Mutational analysis of a minibinder designed against a FabA/FabZ dehydratase

The target was the FabA/FabZ beta-hydroxyacyl-(acyl-carrier-protein) dehydratase from Desulfuromonas.

Target sequence: MTSTTITMALPMAAQKLLPHRPPMLLVDALVAFTPGCGTVVSEVHAEDLFVCEDGSLEPVAFIELIAQSYAAIKGYEDTLNGVPVREGFLVGGRQVKLLSKAHVGDRLTIDIETSGQLEGFCVVDGVVRCEEEILAEGSIKLWIRD

Starting binder sequence: NLFEEIKEKLSGIGVNFDREPTPEEVKKIKKFAREEAKKLLEKSPEEREDEKLMFVLLAFLLAYSFGAKNSKRVASLFRLQ

The predicted pose of the binder on its target:
Amino acid sequence: MTSTTITMALPMAAQKLLPHRPPMLLVDALVAFTPGCGTVVSEVHAEDLFVCEDGSLEPVAFIELIAQSYAAIKGYEDTLNGVPVREGFLVGGRQVKLLSKAHVGDRLTIDIETSGQLEGFCVVDGVVRCEEEILAEGSIKLWIRD
Amino acid sequence: NLFEEIKEKLSGIGVNFDREPTPEEVKKIKKFAREEAKKLLEKSPEEREDEKLMFVLLAFLLAYSFGAKNSKRVASLFRLQ
């Protein structure tokens, strides 16, 4: 489904879907979408905010990658439905596992699945991979502002 | 909430949130976040507390928002209301 004024073809650059801009924009593109779910890609660059001098990515950055990936999916969905994009606030995590490190040059995939919604709260499951290896997984809780 | 908790801890090491922090204060926040991250990541993945992970992430995001050209957008992301 496409609008006459906006192309919705995937892959779509994340800057079209998020208010974040460099250096805070950490994800590159939305590449797959179904309602509440999707896949986002990101390459790790030496100049990224969470990249250490040794070339490794701070493991807590995976949580932000999951959050921005969900925001991209939600931004795409809201645009398709013709509604304003709303702000979401990271409120917490559940069973977050930071399993391995990413390094400069790694090409990451972030798979997102919304697992629940109740009264403005949303629970989102995320898995961050580099090729076949799972680097991080867990759930995050977001609060969506009216 | 976590944002107020972070502000309390950082105020205890000399960071002033009533104004835009100085470059030295931003360095303090970043150093604090890295030290807390190191302590947390020394634990096995099963032993890490989710609340502590969020705390460390928010400390990093706070440090970066004061240094970024797009600080208005970053501030709206982690300013809980």

All structures and effects reported here were computed rather than measured, and remain plausible but untested predictions.

The F60H mutant was a far poorer predicted binder than the starting design, which served as the initial baseline. Phe60, in binder helix 3, had rested against target residues Phe50, Glu58 and Val60, whereas the histidine mutant could not be placed reliably on the target. A smaller, more polar ring probably suited this largely hydrophobic patch badly.

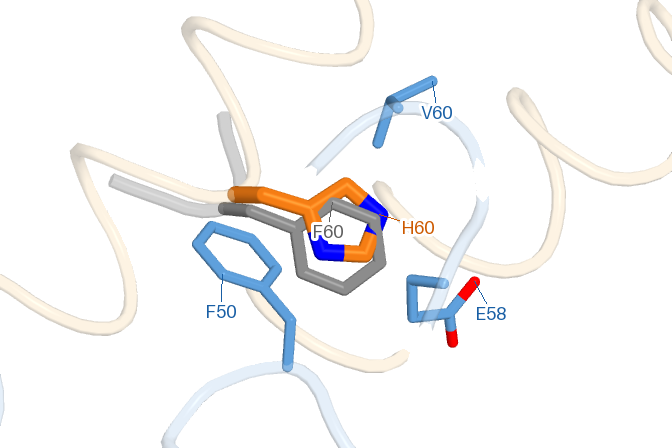
F60H beside target Phe50, Glu58 and Val60, with the old side chain in gray, the new one in orange and target residues in blue. These views use one predicted model apiece and draw its polar contacts as dashes; the text counts only contacts that most of the models share.

With F60P/R79E, computed binding went down sharply. No dependable binding mode emerged. Proline removed the same aromatic ring and may also have distorted helix 3. Arg79, in the binder's C-terminal tail, had only grazed target Phe89, so F60P was the likelier cause, although the mutations were not tested separately.

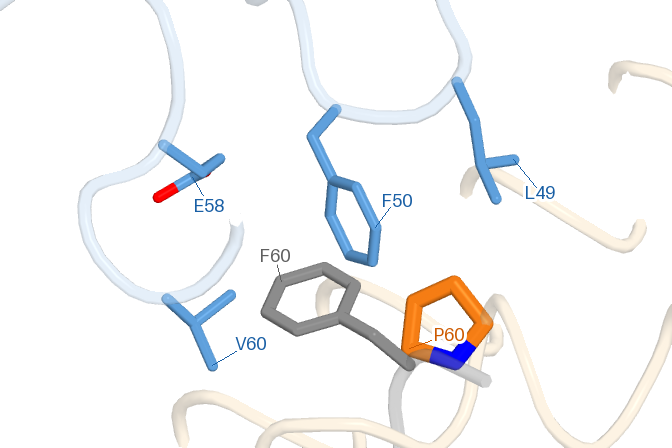
F60P with target Leu49, Phe50, Glu58 and Val60.

The calculation strongly disfavored L53R/L57V. In binder helix 3, Leu53 had contacted target Val96 and Leu98, and Leu57 had contacted target Phe50, Val60 and Ile63. The mutant's placement was uncertain, plausibly because it brought a charge to one nonpolar site and a shorter side chain to the other.

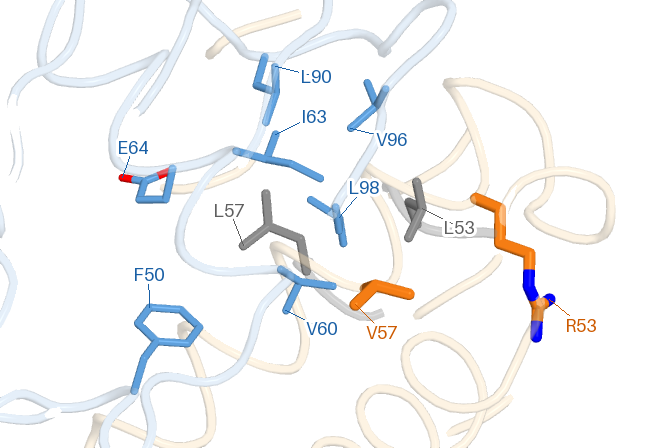
L53R/L57V laid onto the baseline pose, with target Phe50, Val60, Ile63, Glu64, Leu90, Val96 and Leu98.

M54I improved predicted binding and became the baseline. At this helix 3 position, isoleucine met the same target residues as methionine: Ile63, Leu90, Gly92 and Gly93. Elsewhere, binder Asp50 gained contact with target Val96 and binder Leu57 with target Glu64, although binder Arg79 came near the like-charged target Arg145. The stiffer, branched side chain may have seated the helix more snugly.

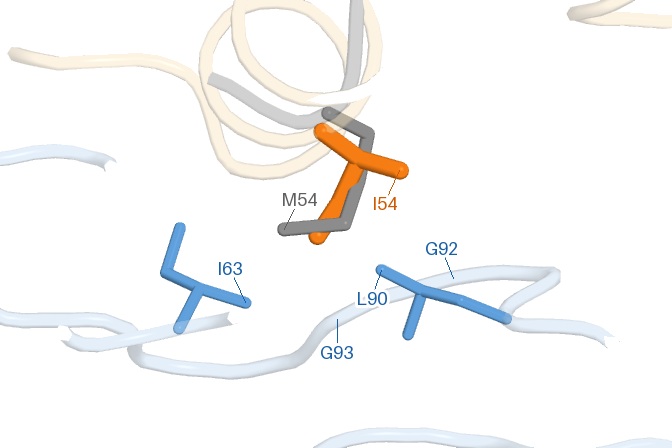
M54I against target Ile63, Leu90, Gly92 and Gly93.

L41M/A75S outperformed that baseline in silico and was carried forward. Leu41, in binder helix 2, had touched only target Pro59 in the preceding model, while Met41 also reached target Leu98. Tail position 75 made no persistent contact with either side chain. The longer nonpolar reach of methionine was therefore a reasonable, though unisolated, explanation.

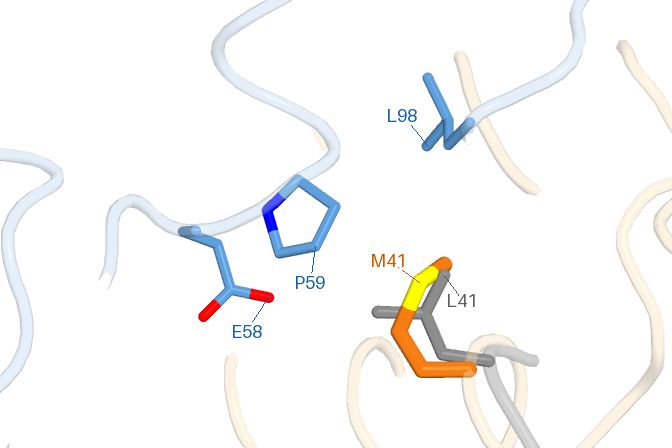
L41M near target Glu58, Pro59 and Leu98.

Predicted binding was greatly reduced for L61F/Q81N. In helix 3, Phe61 kept the contacts of leucine with target Phe50 and Glu64 and added target Met24, but binder Ile54 lost contact with target Gly93. The binder's terminal residue had no lasting contact before or after. The bulky ring may have disturbed the seating of the helix despite touching more of the target.

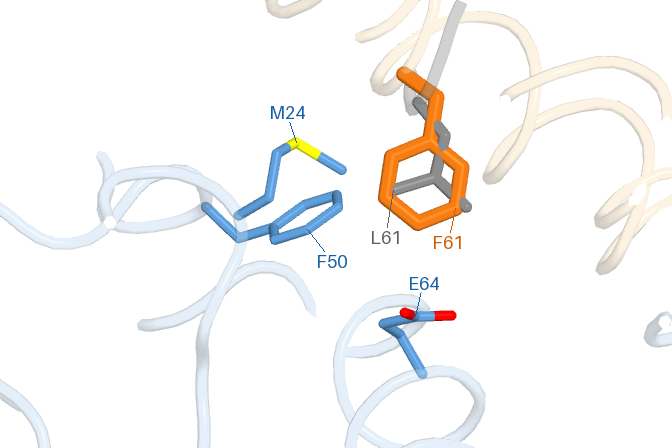
L61F with target Met24, Phe50 and Glu64.

P45V/R73Y left predicted binding essentially unchanged and was not retained. In the loop between binder helices 2 and 3, valine lay against target Lys97 and Leu99 as proline had. In the tail, Tyr73 replaced a glancing contact of arginine with target His20 by packing against target Met24, with no net benefit to the mutant.

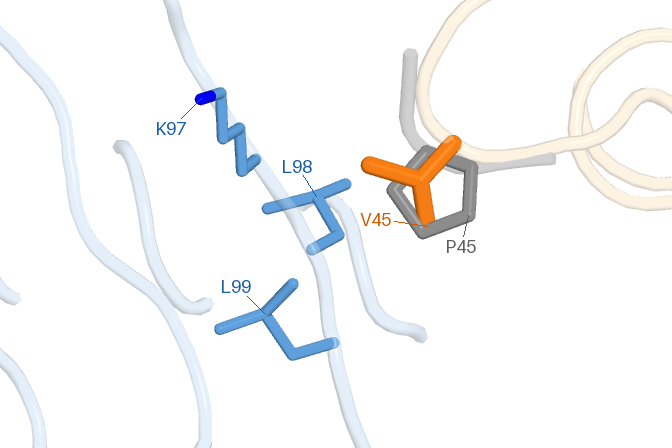
P45V alongside target Lys97, Leu98 and Leu99.

Computed binding went up with A37S/E49D/G67A, which became the baseline. Ala37 in helix 2 had scarcely reached target Glu58, whereas Ser37 formed a hydrogen bond to it. Binder positions 49, in the loop, and 67, in helix 3, had no stable target contacts. The hydroxyl was a natural partner for the acidic residue, but alanine may also have helped by stabilizing the helix.

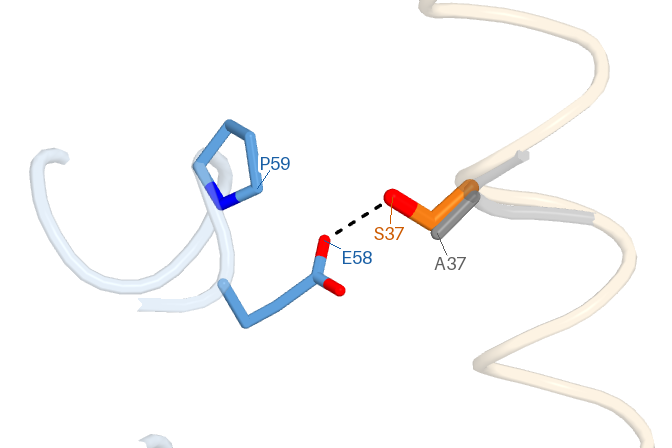
A37S beside target Glu58 and Pro59.

R34G/Y64N performed about as well as the baseline in silico and was not adopted. Gly34 in helix 2 gave up a salt bridge to target Glu58. Asn64 in helix 3 still touched target Met24 and Leu49 but lost the tyrosine's contact with target Phe50 and its hydrogen bond to the Leu49 backbone. Binder Lys30 bonded to that backbone instead, perhaps compensating, while binder Arg73 approached the like-charged target Arg21.

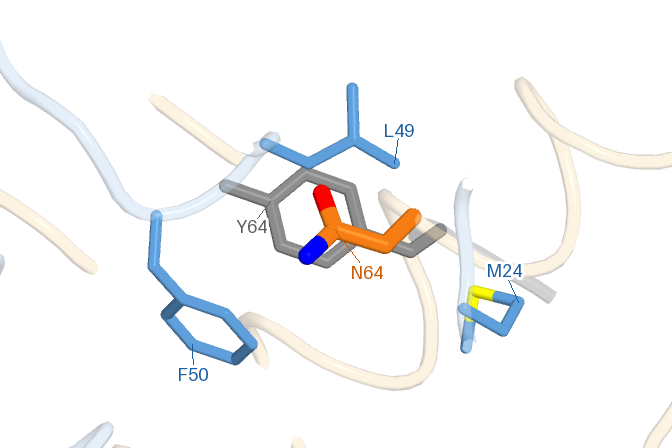
Y64N with target Met24, Leu49 and Phe50.

D50E/A67G was disfavored by the calculation. Glu50 in helix 3 preserved the hydrogen bonds to the backbone of target Gln95 and Val96, but its packing moved from target Gly93, Arg94 and Val96 to Arg94 and Gln95. The shorter aspartate may have fitted this stretch better. Restoring glycine at binder position 67, which made no steady contact, could also have loosened the helix.

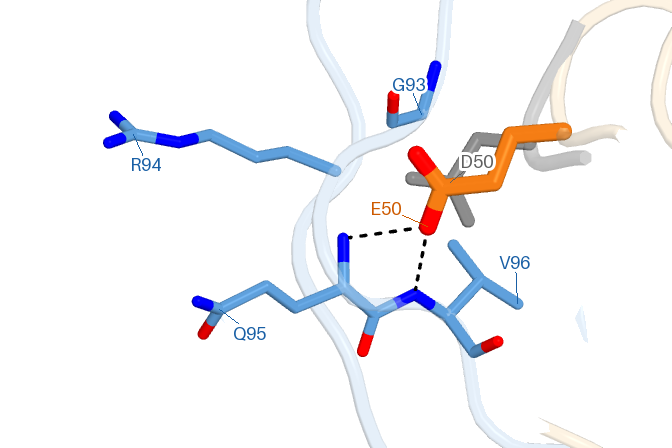
D50E along target Gly93, Arg94, Gln95 and Val96.

M41S/L53A/A68S underperformed in silico by a wide margin. Binder Ser41 only brushed target Pro59, and binder Ala53 exchanged firm packing against target Val96 and Leu98 for marginal contacts with Val60, Ile63 and Leu98. Position 68 in helix 3 remained without a regular partner. Shortening both hydrophobic side chains probably left this part of the interface underfilled.

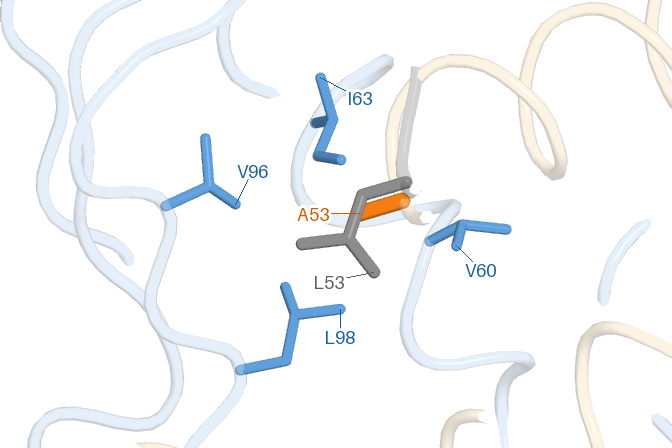
L53A with target Val60, Ile63, Val96 and Leu98.

For P45W/D50S/F60N, predicted binding was much reduced. The binder shifted on the target, although Trp45 kept the loop contacts with target Lys97 and Leu99. Binder Ser50 retained the hydrogen bonds to the target backbone but lost target Gly93, and binder Asn60 touched target Phe50 without reaching Glu58 or Val60. Loss of the phenyl ring fitted the earlier results at position 60, but the other mutations may have contributed.

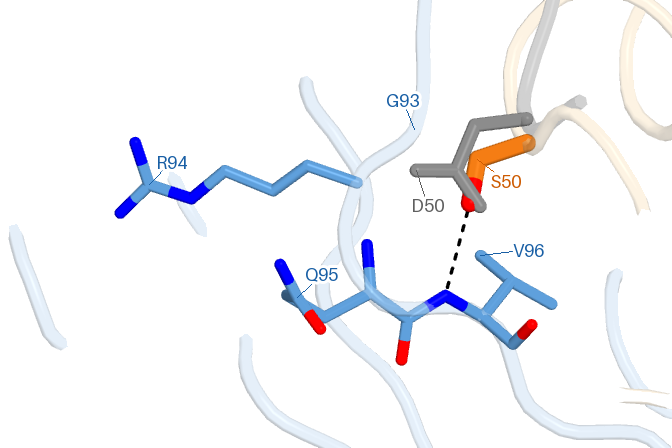
D50S beside target Gly93, Arg94, Gln95 and Val96.

R48L/L77H/F78P was a much poorer predicted binder. In the binder loop, Leu48 touched target Leu98 but could not reproduce the arginine's hydrogen bond to its backbone. Tail residue 77 moved to target Pro22, giving up target Ala71 and a backbone hydrogen bond with Gly88, while residue 78 skimmed target Glu47 instead of Gly88. The binder changed position: its Leu53 gained target Ile63, its Asp50 lost packing against target Val96, and its Arg79 lost a salt bridge to target Glu87. The lost polar anchors may explain the decline.

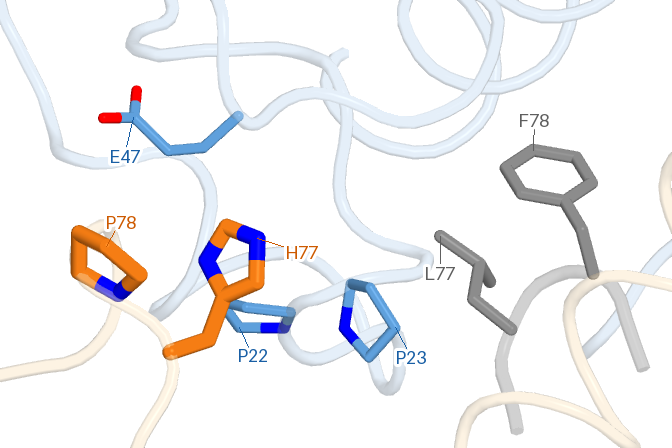
L77H/F78P with the baseline binder laid onto the new pose, near target Pro22, Pro23 and Glu47.

Computed binding fell steeply with L53K/L57G/Q81E. No reliable arrangement of the complex was found. Binder Leu53 had covered target Val96 and Leu98, and binder Leu57 target Phe50, Val60, Ile63 and Glu64, whereas the terminal Gln81 had hardly met target Phe89. As with L53R/L57V, adding charge and removing bulk at the hydrophobic center was the probable cause.

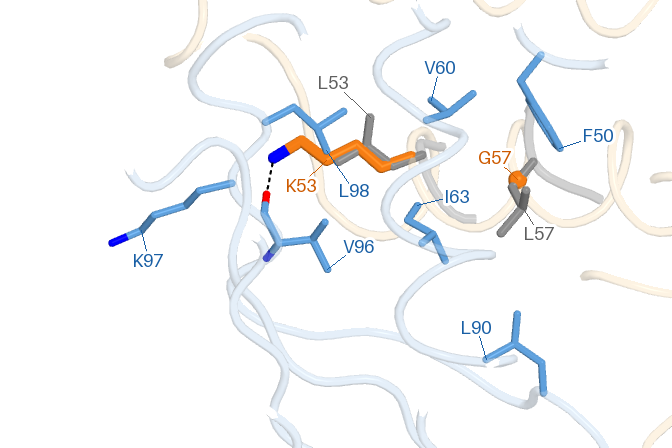
L53K/L57G with target Phe50, Val60, Ile63, Leu90, Val96, Lys97 and Leu98.

P45E/V74A reduced predicted binding. Glu45 in the binder loop kept the contacts with target Lys97 and Leu99 and added both packing against target Leu98 and a hydrogen bond to its backbone. Tail position 74 had no consistent contact in either model. The contacts did not explain the result.

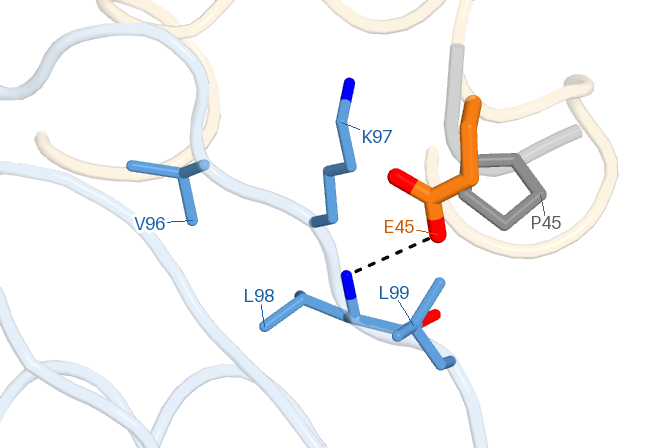
P45E alongside target Val96, Lys97, Leu98 and Leu99.

K30F/L61I was favored by the calculation and became the baseline. Position 30 in helix 2 had no sustained contact before or after. Binder Ile61 kept target Glu64 but released target Phe50, and the hydrogen bond from binder Tyr64 moved from the backbone of target Leu49 to that of Phe50. A local repacking may have helped, but neither mutation could be credited alone.

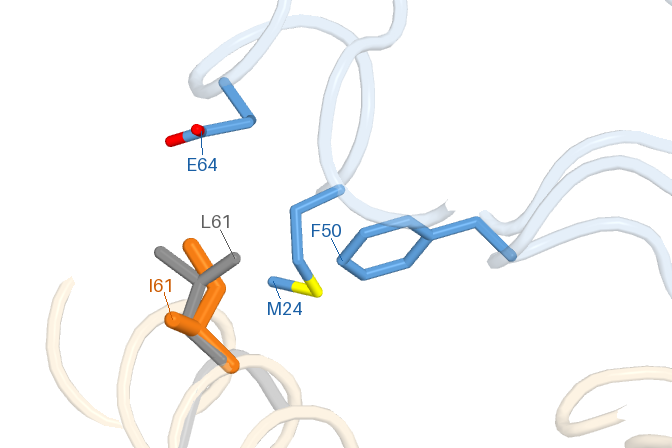
L61I with target Met24, Phe50 and Glu64.

Predicted binding was about the same with S11T/E42K, and the baseline stood. Neither position 11 in binder helix 1 nor position 42 in helix 2 engaged the target steadily with either side chain, consistent with the neutral outcome.

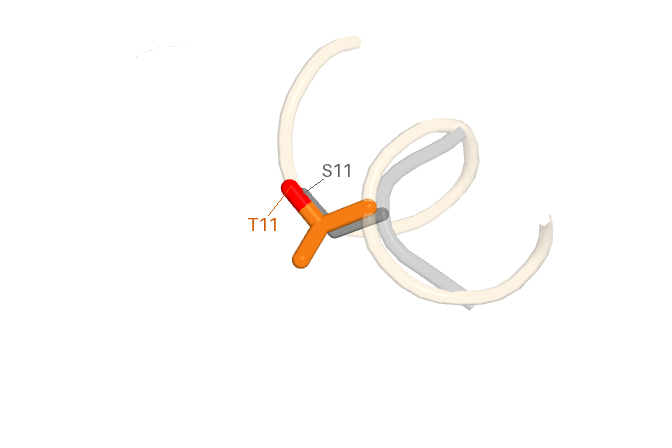
S11T, with no target residue close enough to be drawn.

M41L/L80F underperformed the baseline in silico. Binder Leu41 kept target Pro59 but lost Leu98, mirroring the earlier gain with methionine. In the tail, Leu80 had lain against target Phe50 and Cys52 and formed a backbone hydrogen bond with target Glu53, none of which Phe80 maintained. Either loss could have accounted for the decrease.

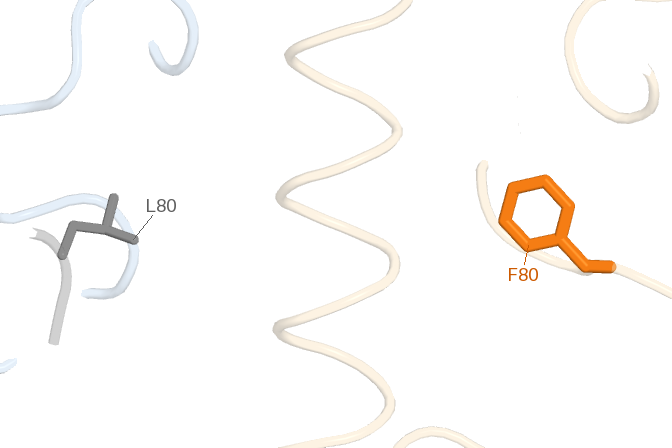
L80F with the baseline binder laid onto the new pose and no target residue close enough to be drawn.

The best design overall carried K30F/A37S/L41M/E49D/M54I/L61I/G67A/A75S. It was a far better predicted binder than the starting design, and its interface was modelled with confidence.

Final binder sequence: NLFEEIKEKLSGIGVNFDREPTPEEVKKIFKFAREESKKLMEKSPEERDDEKLIFVLLAFILAYSFAAKNSKRVSSLFRLQ

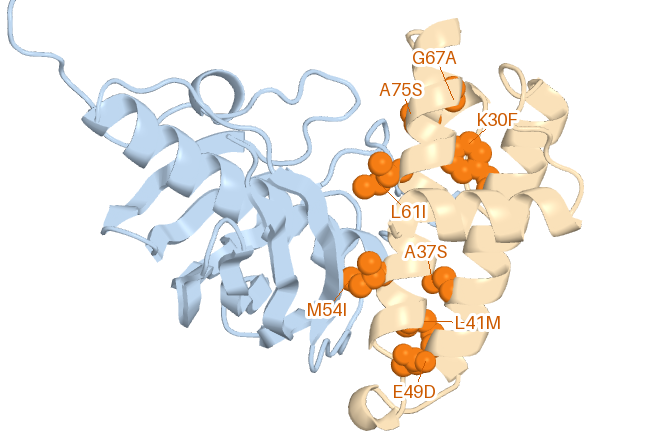
The final complex, with the target in pale blue, the binder in pale orange and side chains that differ from the start as orange spheres.

Overall, the predictions favored a hydrophobic face on binder helix 3. Leu53 lay against target Val96, Ile54 against target Ile63, Leu90, Gly92 and Gly93, and Leu57 and Phe60 over target Phe50 and Val60. Only the preferences for isoleucine over methionine at 54 and phenylalanine over histidine at 60 were isolated by single mutations. Combined mutants suggested an aliphatic residue at binder position 61, a long nonpolar one at 41 to span target Pro59 and Leu98, and leucine at 80 against target Phe50 and Cys52.

Around this core, the favored designs had hydrogen bonds from binder Ser37 to target Glu58, from binder Arg48 to the backbone of target Leu98, and from binder Asp50 to the backbone of target Gln95 and Val96. Binder Arg34 and Tyr64 could be replaced together at little predicted cost. The calculation disfavored mutants that put charged or smaller residues at binder positions 53 and 57, polar residues or proline at 60, or phenylalanine at 61 or 80, and added contacts alone did not ensure better predicted binding.